# Nanobody variants against an Acidobacteriota dihydroneopterin aldolase

The target was 7,8-dihydroneopterin aldolase from an Acidobacteriota bacterium.

Target sequence: MDKIFLEGIRLGIKVGTTKEERSKPQPCRLDLTLVANLDQAGRTGELEGTVDYARVFKSVEKICLDETFTLLEEVAYQVCCQILENFEVKQVKLRIRKLQPFSDQLDSVGIEIKRKRRNVKK

Starting nanobody, numbered sequentially along the chain: DVQLVESGGGLVQPGGSLRLSCAYSGSFYRLFLMDWYRQAPGKERELVAGIQEGVFGDADSTNYADSVKGRFTISRDSAKNTVYLQMNSLKPEDTAVYYCNAVDMSDDKAYNYWGQGTQVTVSS

All structures and binding effects described here came from scored computer predictions, and none was measured.

## Side chains across the binding loops

The first variant put tryptophan in place of Tyr111, a CDR3 residue that only grazed the target's Pro101. Predicted binding was essentially unchanged, and the starting design remained the reference, the best design so far. Tryptophan also just brushed Pro101, so its larger ring apparently found no extra surface to cover.

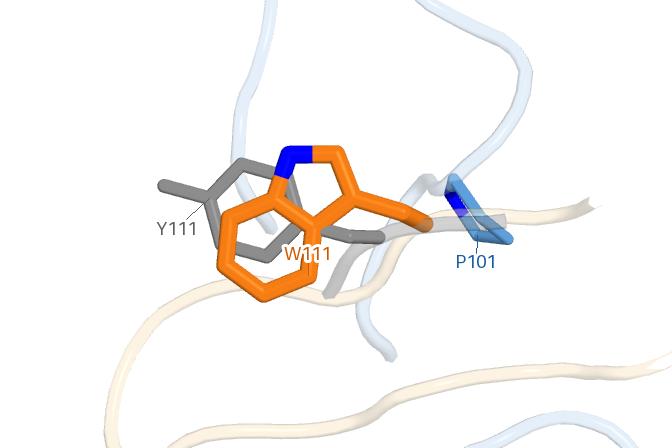
Tryptophan in place of Tyr111 near the target's Pro101, with the old side chain gray, the new one orange and target residues blue. These views use one predicted model apiece and draw its polar contacts as dashes; the text follows the consensus of the predictions, so the two can differ.

Next came threonine in place of Arg30, whose positive charge in CDR1 lay close to that of the target's Arg10. The score hardly moved, and the mutation was not kept. Threonine made little contact with Arg10, while the binder's Asp107 gained a backbone hydrogen bond to target Arg97. The pairing of like charges had probably cost little.

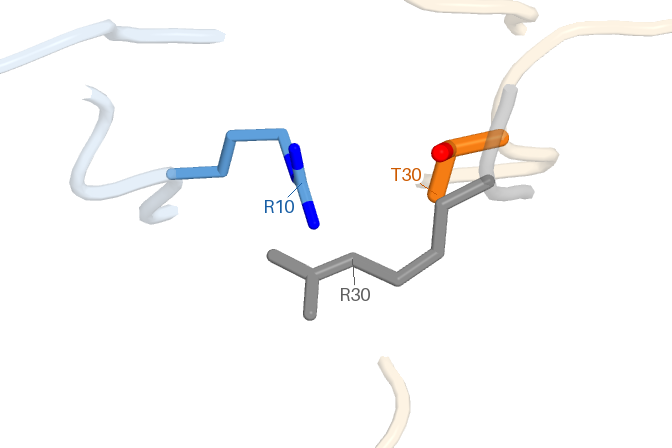
Threonine in place of Arg30, beside target Arg10.

In CDR2, tryptophan was tried in place of Asp58, which formed a salt bridge with target Lys58 but also sat near the negative Glu61 of the same helix. The modelled interaction stayed about as strong, leaving the reference unchanged. Tryptophan lay against Lys58, and the binder's Leu33 and Ala110 picked up contacts with target Pro25 and Pro27, respectively. New packing and relief of repulsion may have offset the lost salt bridge.

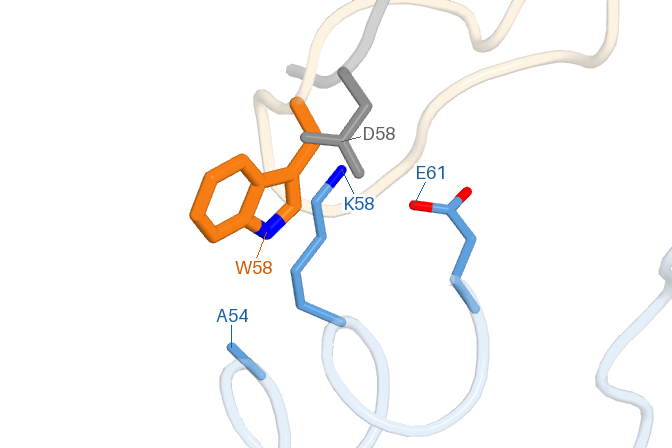
Tryptophan in place of Asp58, with target Ala54, Lys58 and Glu61.

Another CDR2 variant had leucine in place of Val55, which rested on the target's Phe57. It was level with the reference by the score and was set aside. Leucine met the same ring, suggesting that either aliphatic side chain served this nonpolar contact.

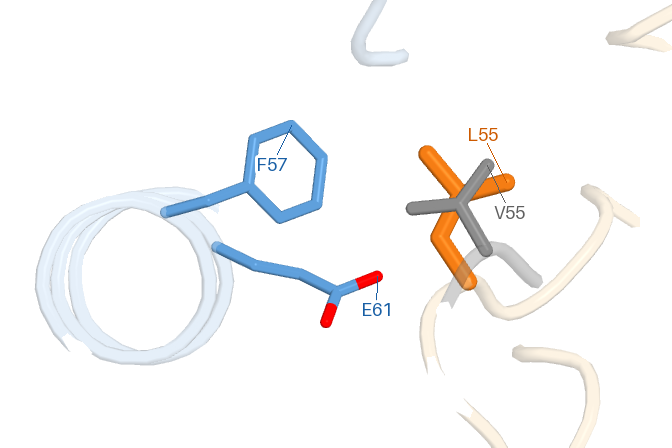
Leucine in place of Val55, near target Phe57 and Glu61.

## Around the target's Arg10 and Pro27

One variant combined glutamate in place of Phe32 with glutamate in place of Gln52. In CDR1, Phe32 had covered target Arg10, Leu11 and Pro27, while Gln52 in CDR2 had hydrogen-bonded to the backbone of target Gly12. The pair was predicted to diminish binding greatly and was discarded. The complex could not be placed reliably, so there were no new contacts to read. Charge on a largely nonpolar patch, or the loss of glutamine's hydrogen-bond donor, could have been responsible, but the two effects were not separated.

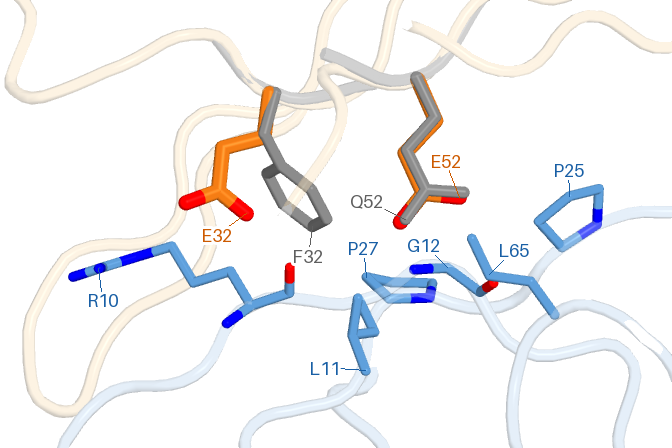
Glutamate in place of both Phe32 and Gln52, overlaid on the reference pose with target Arg10, Leu11, Gly12, Pro25, Pro27 and Leu65.

Leucine in place of Phe32 then altered the same contact with target Arg10, Leu11 and Pro27. The modelled interaction got stronger, and this variant became the reference. Leucine kept all three partners, while the binder's neighboring Leu33 traded target Gly12 for Pro25. A compact, branched hydrophobic group probably fitted the patch more comfortably than a flat ring.

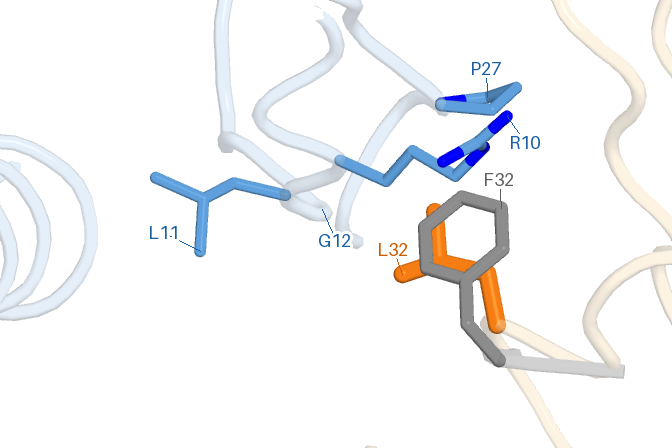
Leucine in place of Phe32, among target Arg10, Leu11, Gly12 and Pro27.

In CDR3, arginine in place of Lys109 was paired with threonine in place of Ala110. The lysine had leaned on target Asp107, and the alanine on target Pro27, Leu99 and Pro101. This variant was superior by the score, so both mutations joined Leu32 in the reference.

Arg109 formed a salt bridge with target Asp104. Thr110 retained Pro27 and Leu99 and hydrogen-bonded to target Gln100, including through the backbone. Elsewhere, the binder's Val103 and Asn112 lost contacts while its Gln52 and Phe56 gained some. The new polar links plausibly helped, although neither mutation could be credited alone.

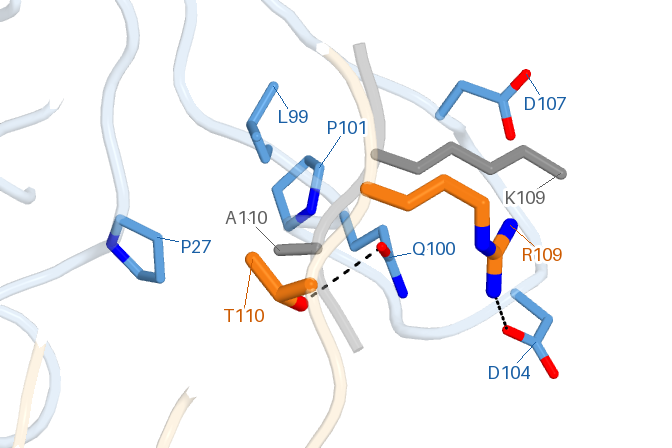
Arginine in place of Lys109 and threonine in place of Ala110, with target Pro27, Leu99, Gln100, Pro101, Asp104 and Asp107.

Tyrosine was then tried in place of Leu32, which lay on target Arg10, Leu11 and Pro27. The modelled interaction became much weaker, and leucine stayed. Tyrosine held only Arg10, and the binder's Met105 left target Arg29 and Leu99 for Leu11 and Pro27. Since phenylalanine had reached all three partners, the added hydroxyl seemed too polar or too bulky for this spot.

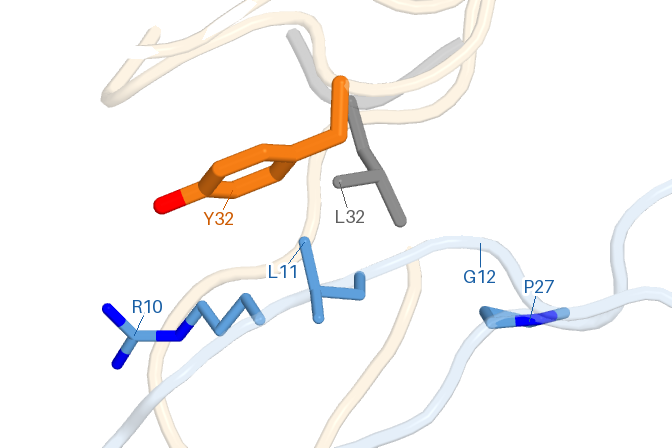
Tyrosine in place of Leu32, with target Arg10, Leu11, Gly12 and Pro27.

## CDR2 and the target's helix

The next mutation was arginine in place of Gly54, which had scarcely reached target Glu61. It was predicted to boost binding greatly and was carried into the reference. Arginine stretched along target Glu61 and Leu65 and formed a salt bridge with Asp66. The binder's Phe56 gained a backbone hydrogen bond to Glu61, while its Asp58 lost both the salt bridge to target Lys58 and the unfavorable approach to Glu61. Arginine likely suited this acidic stretch by providing a long stem for packing and a positive tip.

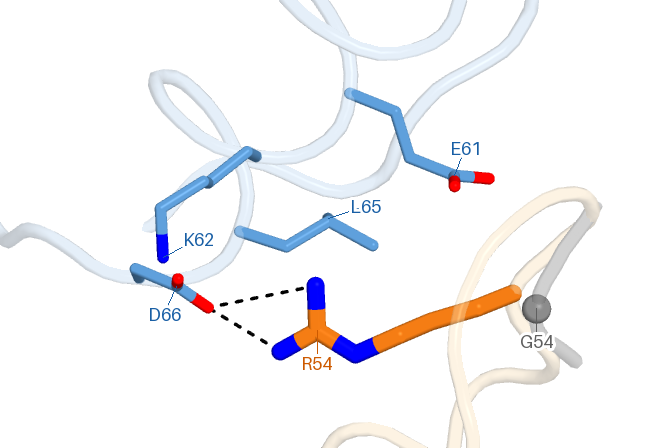
Arginine in place of Gly54, beside target Glu61, Lys62, Leu65 and Asp66.

Methionine in place of Arg54 followed, changing the side chain that lay along target Glu61 and Leu65 and paired with Asp66. The variant was inferior by the score and was dropped. Methionine preserved the packing but could not form the salt bridge, which suggested that the charge mattered.

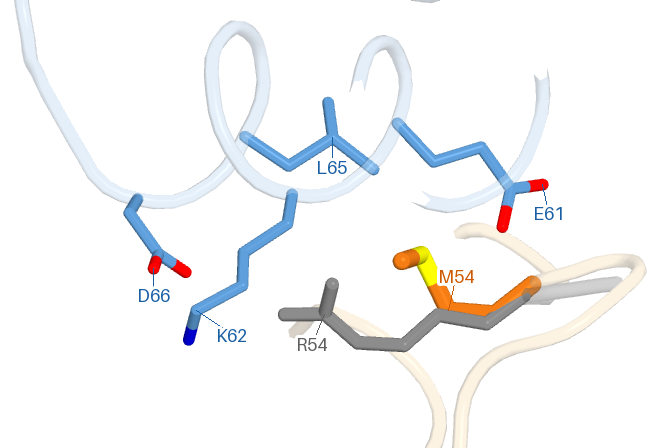
Methionine in place of Arg54, with target Glu61, Lys62, Leu65 and Asp66.

## Strand, loop and helix contacts

In CDR3, isoleucine went in place of Thr110, which touched target Pro27 and Leu99 and hydrogen-bonded to Gln100. Predicted binding held steady, and threonine was retained. Isoleucine kept the packing and the backbone hydrogen bond, and rested against Gln100 where the hydroxyl had bonded. That hydroxyl therefore appeared dispensable when nonpolar contact replaced it.

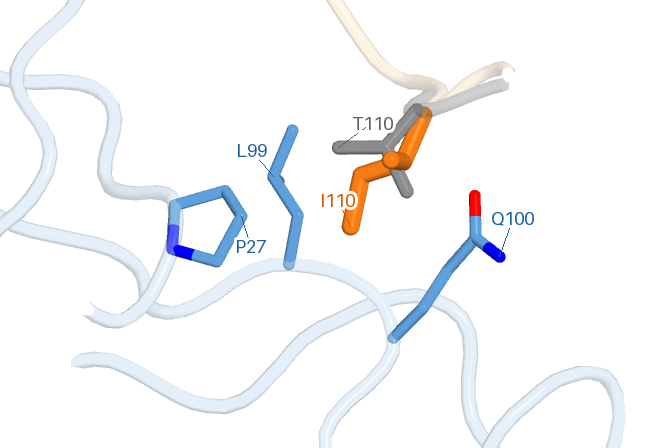
Isoleucine in place of Thr110, with target Pro27, Leu99 and Gln100.

Asparagine in place of Arg30 was combined with phenylalanine in place of Val55. Arg30 had lain against target Arg10, while Val55 touched target Phe57 and made a backbone hydrogen bond to Glu61. The score was much the same, so the reference stood. Both new residues reproduced those contacts, though the binder's Phe56 lost its bond to Glu61. Together with the earlier single mutations, this suggested that both positions were tolerant.

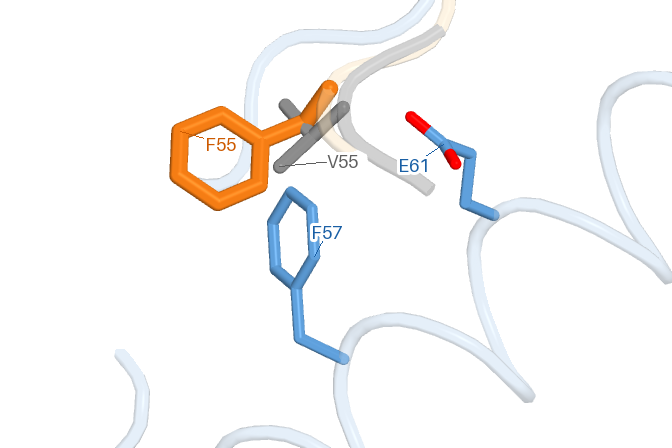
Phenylalanine in place of Val55, near target Phe57 and Glu61.

Leucine was tried in place of Arg54, the CDR2 partner of target Glu61, Leu65 and Asp66. The modelled interaction got weaker, and arginine stayed. Leucine covered Glu61 and Leu65 but made no link to Asp66, and the binder's Gln52 lost touch with Leu65. As with methionine, packing alone seemed unable to replace the salt bridge.

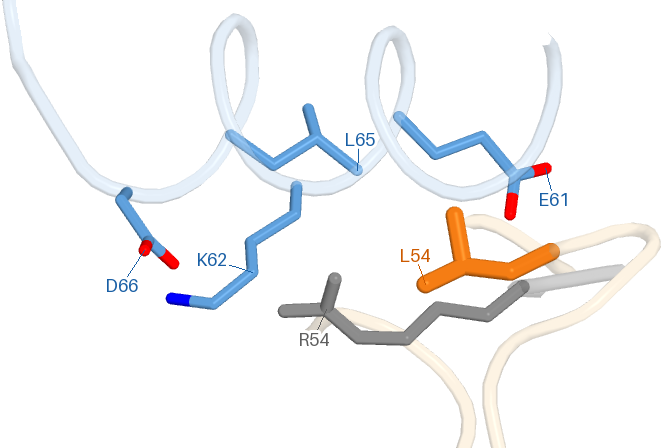
Leucine in place of Arg54, with target Glu61, Lys62, Leu65 and Asp66.

A further variant carried threonine in place of Glu53 in CDR2 and tyrosine in place of Val103 in CDR3. The original residues had only skimmed target Glu61 and Pro27, respectively. The pair was predicted to diminish binding and was not adopted. Thr53 found no stable partner, whereas Tyr103 settled against target Lys24 and Pro27. The binder's Asp35 gained a salt bridge to Lys24, and its Arg30 slipped off target Arg10. These contacts did not explain the decline or show which mutation caused it.

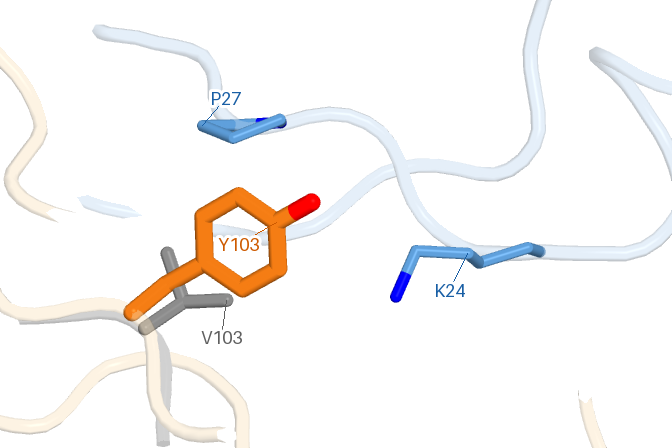
Tyrosine in place of Val103, beside target Lys24 and Pro27.

Back in CDR1, histidine was put in place of Leu32, on the patch formed by target Arg10, Leu11 and Pro27. It proved inferior by the score, and leucine was kept. Like tyrosine, histidine retained only Arg10, and the binder's Met105 moved onto Leu11 and Pro27. The binder's Asp107 also lost its salt bridge with Arg10. A polar ring again seemed poorly matched to this patch.

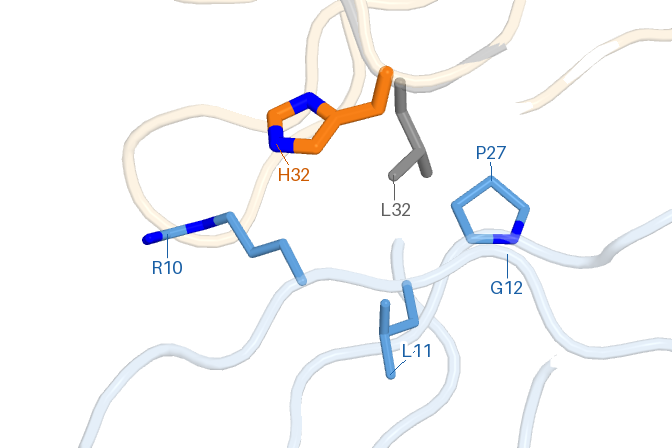
Histidine in place of Leu32, with target Arg10, Leu11, Gly12 and Pro27.

## The overall design and the target's preferences

The best design carried leucine in place of Phe32, arginine in place of Gly54, arginine in place of Lys109 and threonine in place of Ala110. It was far superior to the starting nanobody by the score, and its interface was modelled with confidence.

Final sequence: DVQLVESGGGLVQPGGSLRLSCAYSGSFYRLLLMDWYRQAPGKERELVAGIQERVFGDADSTNYADSVKGRFTISRDSAKNTVYLQMNSLKPEDTAVYYCNAVDMSDDRTYNYWGQGTQVTVSS

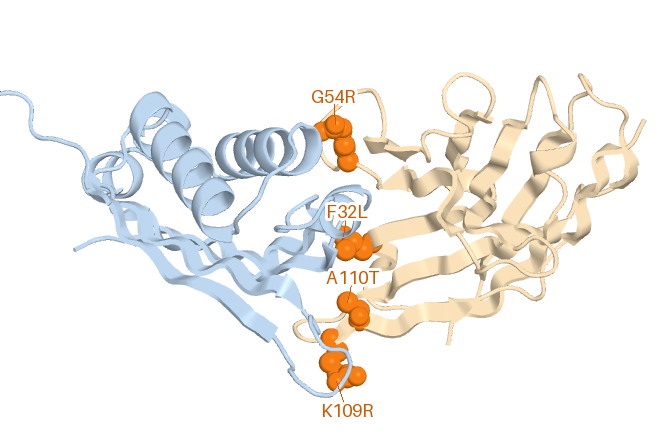
The whole final complex, with the target pale blue, the binder pale orange and side chains that differ from the start as orange spheres.

The predictions favored a compact hydrophobic side chain at binder position 32, covering target Arg10, Leu11 and Pro27, and a long positive one at 54, lying along target Glu61 and Leu65 to reach Asp66. They also favored Arg109 and Thr110 as a pair, facing target Asp104 and the surface around Leu99 and Gln100, with isoleucine about as good at 110. Binder positions 30, 55, 58 and 111 accepted the replacements tried without clear gain.

The modelled interface also rested on the binder's Phe56 against target Phe57, Gln52 bonded to target Gly12, Met105 and Asp107 at target Arg10 and Arg29, and framework Tyr37 and Leu47 at target Lys24, though none of these was varied alone. The predictions argued against polar rings at 32, uncharged replacements for Arg54, glutamates at 32 and 52 together, and the combination of Thr53 with Tyr103.